Side-chain replacements in a minibinder against a lysozyme inhibitor domain

The target is a C-type lysozyme inhibitor domain-containing protein from Alphaproteobacteria.

Target sequence: MFTRGLVFLSLALSTPALAATELADQATGAVYVLSDAVDGKVLLTSKADGGTDAYVLSQDTCYATHPIYGVGAWQAVDGGWRVMVQGTQILSFKGPAPLQNPACVPQ

Starting binder sequence: MTRRERVFERIQALFVAFLIANFLGGSVAELEEIVRELRENVEEFNRLNPPPKKKRKAAKFLEAAERMLRERQQ

Backbone model:
């Protein structure tokens, strides 16, 4: 691989930006990774426990679906966004939500 | 690292592979193969006398993957 430099495009269209790729939960410091969006959905996965704590976030429905614990919601909030399950905030992150929908906000 | 620990890590990796494949719209056949491998590894894990909490976790990974596969097969 000497001559095919894996020239990371440092003109890098984005940084960390290739996707806000790592986030820390504000309450616990637990680190999560965001996927790129696919068909209006994003996969949010924990770096802990082999990545098995995961949520599929849906733009259209505002759902944050955990494969074991069921359906919650993601919401944009002031200064960040969060995941709610049955009225309880489970995760909270700084910065913009990974999906955009004006209806996905606290009531 | 023990054989039991290696099998549990493989279970975790297979579950994550299932989640990613399903998220990306992988074929039913691909998802079926991952579930088959996951089930085989959960069965092996159970034969290795796992701690009860990890036994429950492994069972829940398989149950969730099987449910999501059934949803794709409808």
């Amino acid at each position: 691989m000497f001559t095919r430099g894996l020239v990371f495009l440092s003109l890098a269209l984005s940084t960390p930006a290739l996707a806000a790729t790592e986030l820390a939960d504000q309450a616990t410091g637990a680190v999560y990774v965001l996927s790129d969006a696919v068909d209006g959905k994003v996969l949010l996965t924990s770096k802990a426990d082999g990545g098995t704590d995961a949520y599929v976030l849906s733009q259209d429905t505002c759902y944050a679906t955990h494969p074991i614990y069921g359906v919650g919601a993601w919401q944009a909030v002031d200064g960040g966004w969060r995941v709610m399950v049955q009225g309880t905030q489970i995760l909270s992150f700084k910065g913009p939500a990974p999906l955009q929908n004006p209806a996905c906000v606290p009531q | 690292m023990t054989r039991r620990e290696r099998v549990f890590e493989r279970i975790q990796a297979l579950f994550v592979a299932f989640l990613i494949a399903n998220f990306l719209g992988g074929s039913v056949a691909e998802l079926e193969e991952i579930v088959r491998e996951l089930r085989e590894n959960v069965e092996e894990f159970n034969r290795l006398n796992p701690p009860p909490k990890k036994k429950r976790k492994a069972a829940k990974f398989l149950e969730a993957a099987e449910r999501m596969l059934r949803e794709r097969q409808q």

None of these binders has been made or assayed, and all structures and binding effects are predictions.

The first step evaluates Phe15Ile and Leu19Phe in the binder, and the prediction is strongly unfavorable. In the parent sequence, both residues lie on helix 1 and rest against target Pro67, with Phe15 also reaching Thr52. The variant cannot be placed reliably on the target, so its contacts are unknown. Both new side chains are hydrophobic, which suggests that shape matters beside the rigid proline ring. The starting design remains the parent.

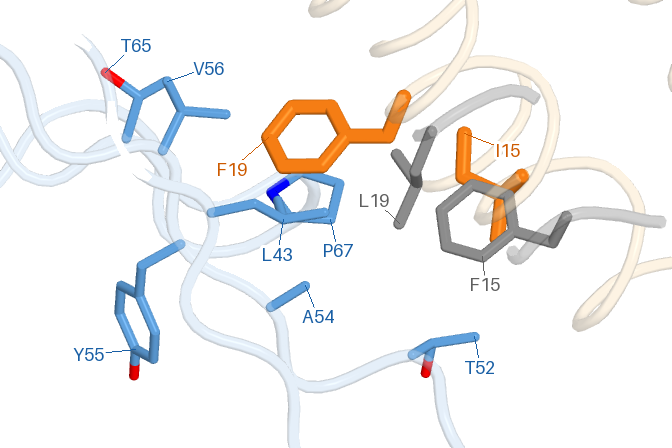
Phe15Ile and Leu19Phe near target Thr52, Ala54 and Pro67, with old side chains in gray, new ones in orange and target residues in blue. Each close-up shows one of several predicted models, with close polar atoms joined by dashes; the discussion ignores those that don't recur across predictions.

With Phe23Leu and Lys60Arg, the binder is expected to be much poorer than the parent sequence. Phe23, on helix 1, lies against a largely hydrophobic target patch formed by Val38, Lys41, Val42, Leu43 and Val56, while Lys60, on helix 3, contacts target Ile68. No dependable complex emerges. Leucine may cover too little of the patch, although arginine could also contribute, and neither is kept.

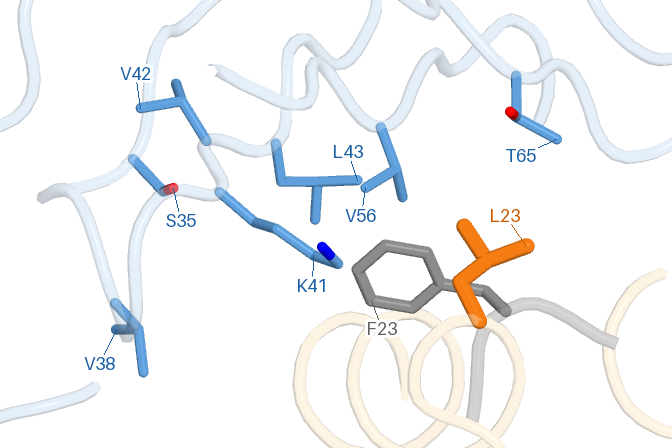
Phe23Leu beside target Val38, Lys41, Val42, Leu43 and Val56.

When Leu19Phe and Lys57Gln are introduced, predicted binding declines sharply. The binding mode becomes uncertain, and the pair is dropped. Binder Lys57, on helix 3, only grazes target Asp49, though glutamine removes a potentially helpful positive charge. Since Leu19Phe also appears in the first step, an aromatic ring may fit poorly where leucine meets target Pro67.

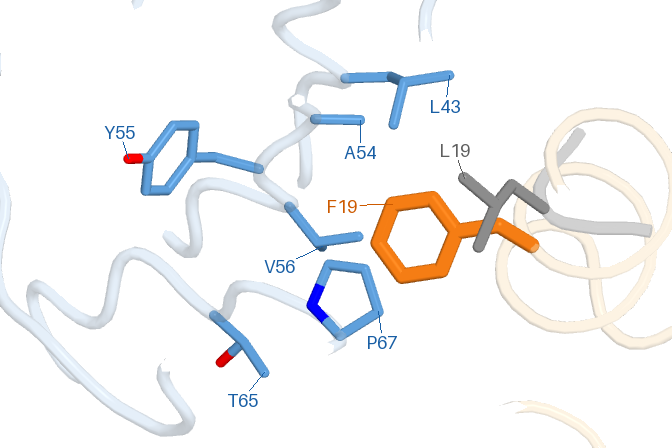
Leu19Phe near target Ala54, Val56 and Pro67.

For Leu24Tyr with Phe61Thr, the computed effect is strongly unfavorable. Binder Leu24, on helix 1, makes only marginal contact with target Val38, whereas Phe61, on helix 3, lies against target Thr52 and Ile68. The variant has no well-defined position on the target. Small, polar threonine plausibly leaves a gap where the ring was, but the tyrosine's part is unresolved. The parent stands.

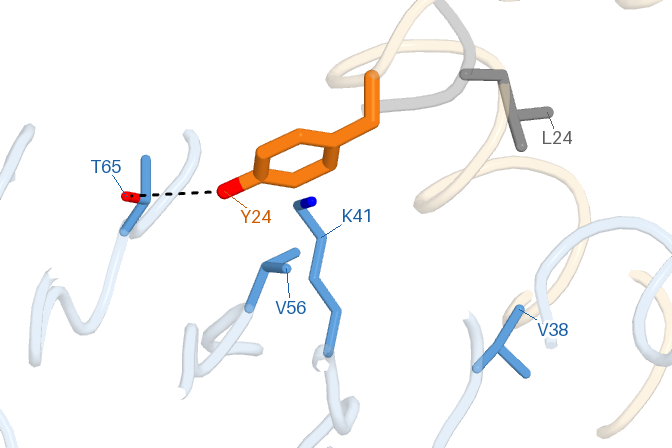
Leu24Tyr near target Val38, Lys41 and Val56.

Gln12His and Ile20Trp, both on helix 1, give a binder that is likely far poorer than the parent sequence. Gln12 hydrogen-bonds to the backbone of target Asp49 and contacts Thr52, while Ile20 just brushes target Leu43. The new complex is too uncertain to interpret, and the variant is set aside. Histidine might miss the hydrogen bond, or tryptophan might be too bulky.

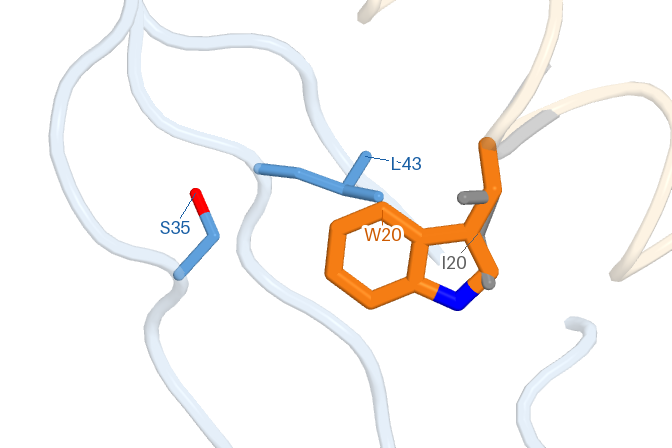
Ile20Trp near target Ser35 and Leu43, with the variant superimposed on the earlier design's pose.

On introducing Phe15His and Leu19Ala, modelled binding falls steeply. Histidine is more polar than phenylalanine, and alanine is much shorter than leucine, so both replacements would reduce the binder's nonpolar surface against target Pro67. This may explain why no reliable complex forms. Neither is carried forward.

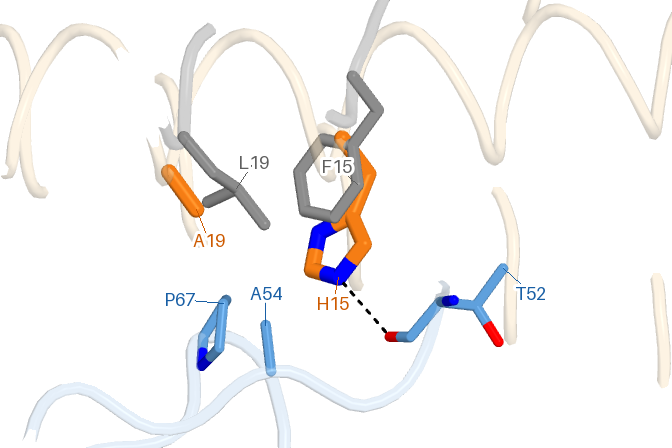
Phe15His and Leu19Ala near target Thr52, Ala54 and Pro67.

The next step evaluates Gln12Lys and Ile20Val, and the prediction is favorable. Binder Lys12 keeps the contact with target Thr52 and exchanges glutamine's backbone hydrogen bond for a salt bridge with Asp49. Binder Lys57, itself unchanged, now forms a salt bridge with Asp49 as well. Val20 skims target Leu43 as isoleucine did. Charge pairing with this acidic loop residue is a plausible source of the gain, though the replacements are not tried separately. Both enter the parent sequence.

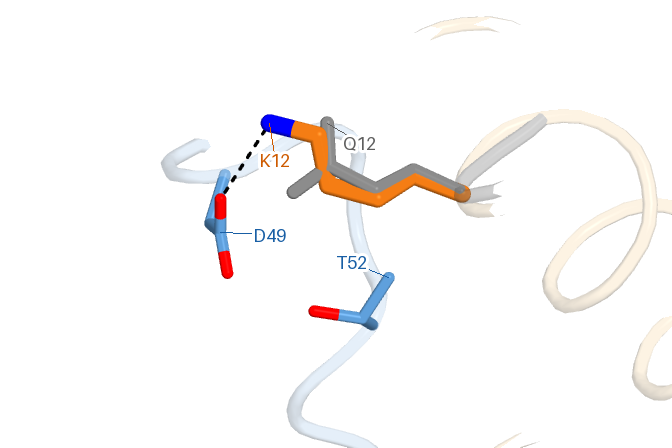
Gln12Lys beside target Asp49 and Thr52, with the old binder superimposed on the new pose.

Lys57Phe and Phe61Asn yield a binder predicted to be much poorer than this new parent. Phenylalanine cannot sustain the salt bridge from position 57 to target Asp49, and asparagine offers little nonpolar surface to target Thr52 and Ile68. Either loss could explain the lack of a credible binding mode. The parent is unchanged.

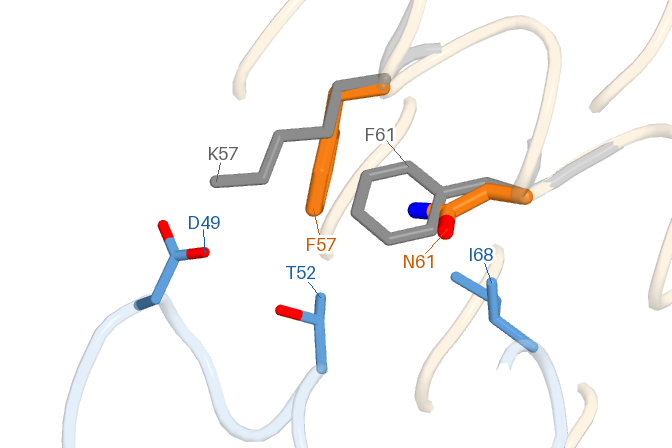
Lys57Phe and Phe61Asn near target Asp49, Thr52 and Ile68, with the variant overlaid on the earlier design's pose.

When Gly25Ala and Gly26Asp are introduced, predicted binding holds steady. These positions lie in the binder loop after helix 1 and make no persistent target contact before or after replacement, which probably explains their tolerance. The parent keeps its glycines.

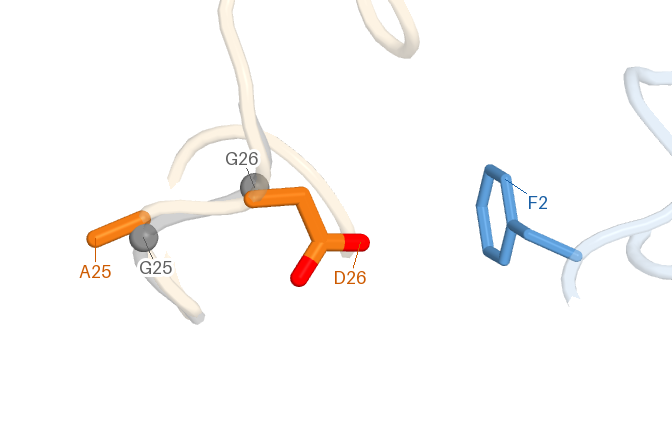
Gly25Ala and Gly26Asp shown with target Phe2, with the old binder overlaid on the new pose.

For Glu30Asp with Phe61Tyr, the computed effect is strongly unfavorable. Binder position 30, on helix 2, has no lasting target contact with either side chain. Tyr61 retains the contacts with target Thr52 and Ile68 and adds a hydrogen bond to Thr52, but the binder shifts on the target. Accommodating the hydroxyl may disturb the fit elsewhere, though an indirect effect of Asp30 is possible. An extra hydrogen bond does not guarantee a better design, and the pair is discarded.

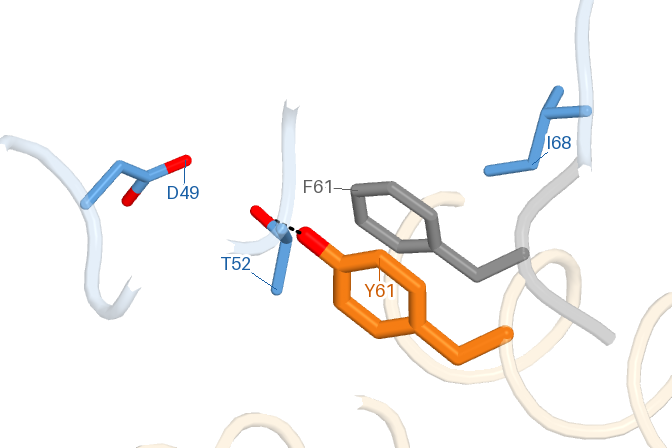
Phe61Tyr beside target Asp49, Thr52 and Ile68.

With Ile11Val and Val16Thr on helix 1, the binder is likely better than the parent sequence. Position 11 has no regular target contact in either form. Val16 rests against target Gly51 and Thr52, whereas Thr16 lies against Gly50 and Gly51 and hydrogen-bonds to the backbone of Gly50, Gly51 and Thr52. Glycines leave a loop's backbone accessible, and threonine supplies a hydroxyl while keeping roughly the shape of valine. This suggests a reason for the gain, although Val16Thr is not isolated. Both replacements are carried forward.

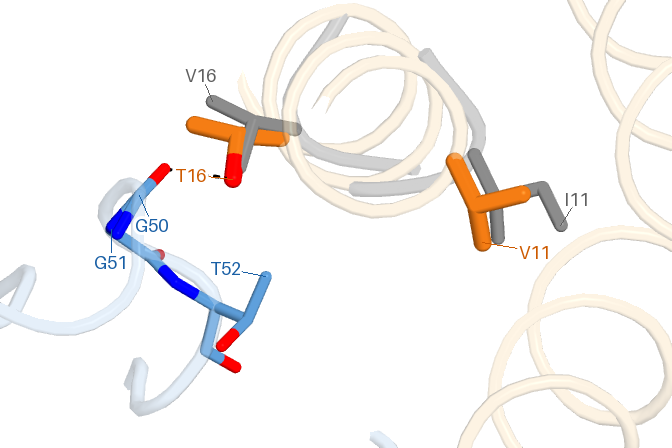
Val16Thr and Ile11Val shown with target Gly50, Gly51 and Thr52.

When Phe15Ser and Phe61Tyr enter the updated parent, modelled binding drops greatly. No trustworthy complex is obtained, and neither is retained. Serine removes the ring that meets target Thr52 and Pro67, while tyrosine repeats a replacement seen earlier with a shifted binder. Target Thr52 appears to favor having both phenylalanines beside it.

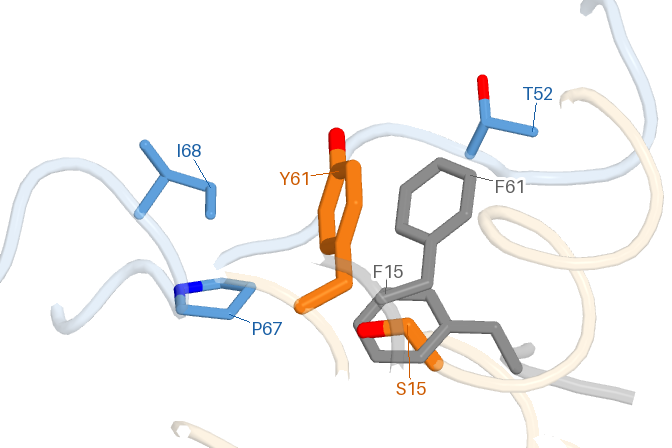
Phe15Ser and Phe61Tyr near target Thr52, Pro67 and Ile68.

Lys12Leu and Glu63Arg are evaluated together, and the prediction is strongly unfavorable. Binder Lys12 lies along target Asp49 and Thr52 and pairs with the Asp49 charge, while Glu63, on helix 3, makes no stable target contact. The variant's placement is unresolved. Leucine cannot form the salt bridge, making it the likelier cause, and the parent is retained.

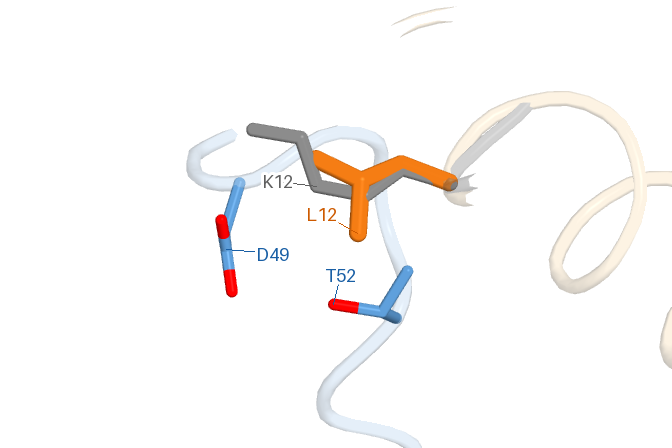
Lys12Leu near target Asp49 and Thr52, with the variant placed on the earlier design's pose.

Val20Ile and Phe23Leu give a binder expected to be far poorer than the parent sequence. It has no clear binding mode and is set aside. Isoleucine merely restores the starting residue near target Leu43, whereas Phe23Leu recurs from the second step with the same outcome. The likelier explanation is that leucine cannot substitute for the broad ring on the target's hydrophobic patch.

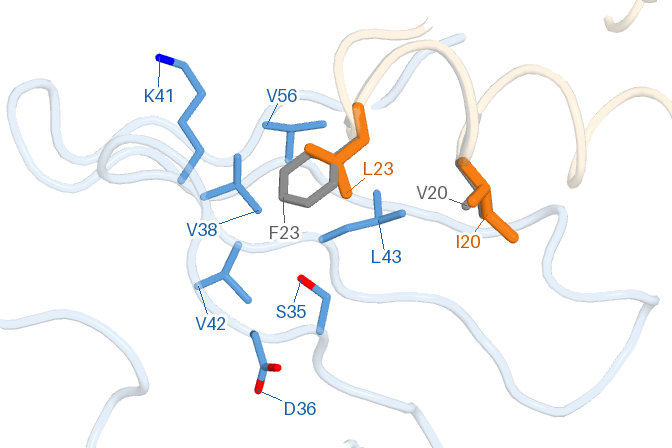
Phe23Leu and Val20Ile near target Val38, Leu43 and Val56, with the variant superimposed on the earlier design's pose.

With Leu19His and Phe23Tyr introduced, predicted binding declines severely. Histidine brings polarity to the contact with target Pro67, and tyrosine adds a hydroxyl to the ring facing target Val38, Leu43 and Val56. Burying polar groups without partners is costly, but the complex is too uncertain to show whether that happens here. The parent keeps Leu19 and Phe23.

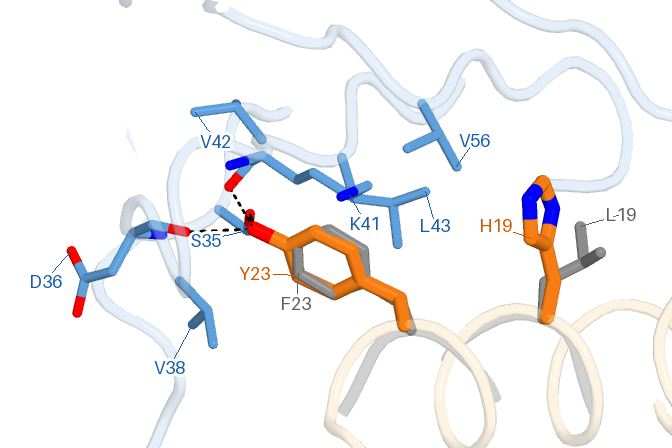
Leu19His and Phe23Tyr shown with target Val38, Lys41, Leu43 and Val56.

For Phe23Arg with Leu24Ala, the modelled effect is strongly unfavorable. Arginine would bring a positive charge to a mostly nonpolar target patch that also includes Lys41, and alanine would give up the light contact with target Val38. No convincing complex results, more plausibly because the ring is lost, and the pair is dropped.

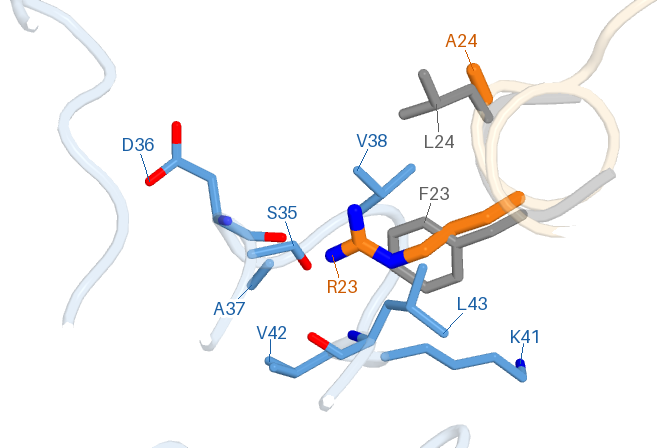
Phe23Arg and Leu24Ala near target Val38, Lys41 and Leu43, with the variant overlaid on the earlier design's pose.

Phe23Gln and Phe61Val produce a binder that is likely much poorer than the parent sequence. Glutamine replaces the ring on the patch around target Leu43 with a polar amide, and valine has less reach toward target Thr52 and Ile68. Weakened contact on both helices may explain why the binder finds no reliable position. The parent again stands.

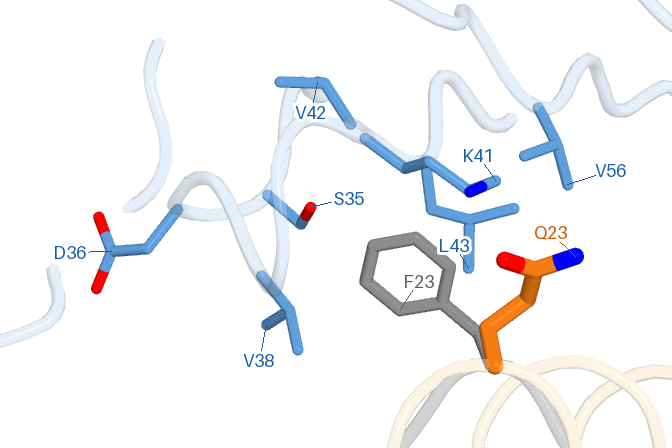
Phe23Gln near target Val38, Lys41, Val42, Leu43 and Val56, with the variant placed on the earlier design's pose.

The best design overall carries Ile11Val, Gln12Lys, Val16Thr and Ile20Val. It is predicted to bind far better than the starting design, and its interface is modelled with confidence.

Final binder sequence: MTRRERVFERVKALFTAFLVANFLGGSVAELEEIVRELRENVEEFNRLNPPPKKKRKAAKFLEAAERMLRERQQ

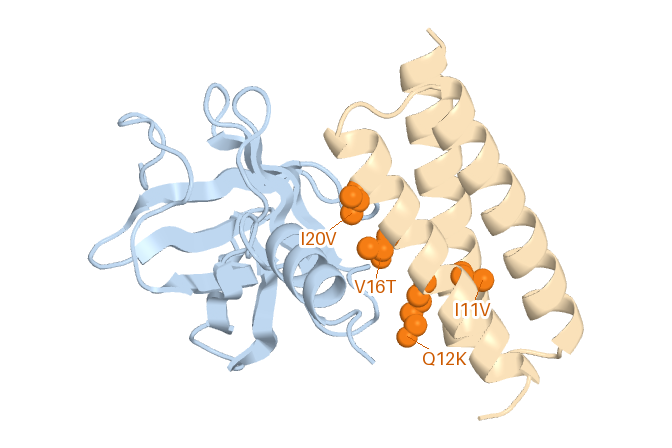
The whole final complex, with the target in pale blue, the binder in pale orange and the side chains that differ from the start as orange spheres.

Against this target, the predictions favor a hydrophobic interface on binder helices 1 and 3, with polar contacts to the target loop from Asp49 to Thr52. Binder Phe23 covers the patch around target Leu43 and Val56, Phe15 and Leu19 meet target Pro67, and Phe61 lies against target Thr52 and Ile68. At the loop, the preferred binder residues are lysines at 12 and 57, pairing with target Asp49, and a small hydroxyl-bearing threonine at 16, bonding to the backbone. Helix 3 adds contacts from Ala64 and Met68 to target Pro67, from Arg67 to its backbone, and from Lys60 to target Ile68, although only Lys60 among these is varied.

The predictions disfavor smaller or more polar side chains at binder positions 15, 19, 23 and 61, including tyrosine at 23 or 61. They also disfavor phenylalanine at 19, tryptophan at 20 and loss of the positive charge at 12 or 57. Because every step combines replacements, these preferences for individual positions remain inferences.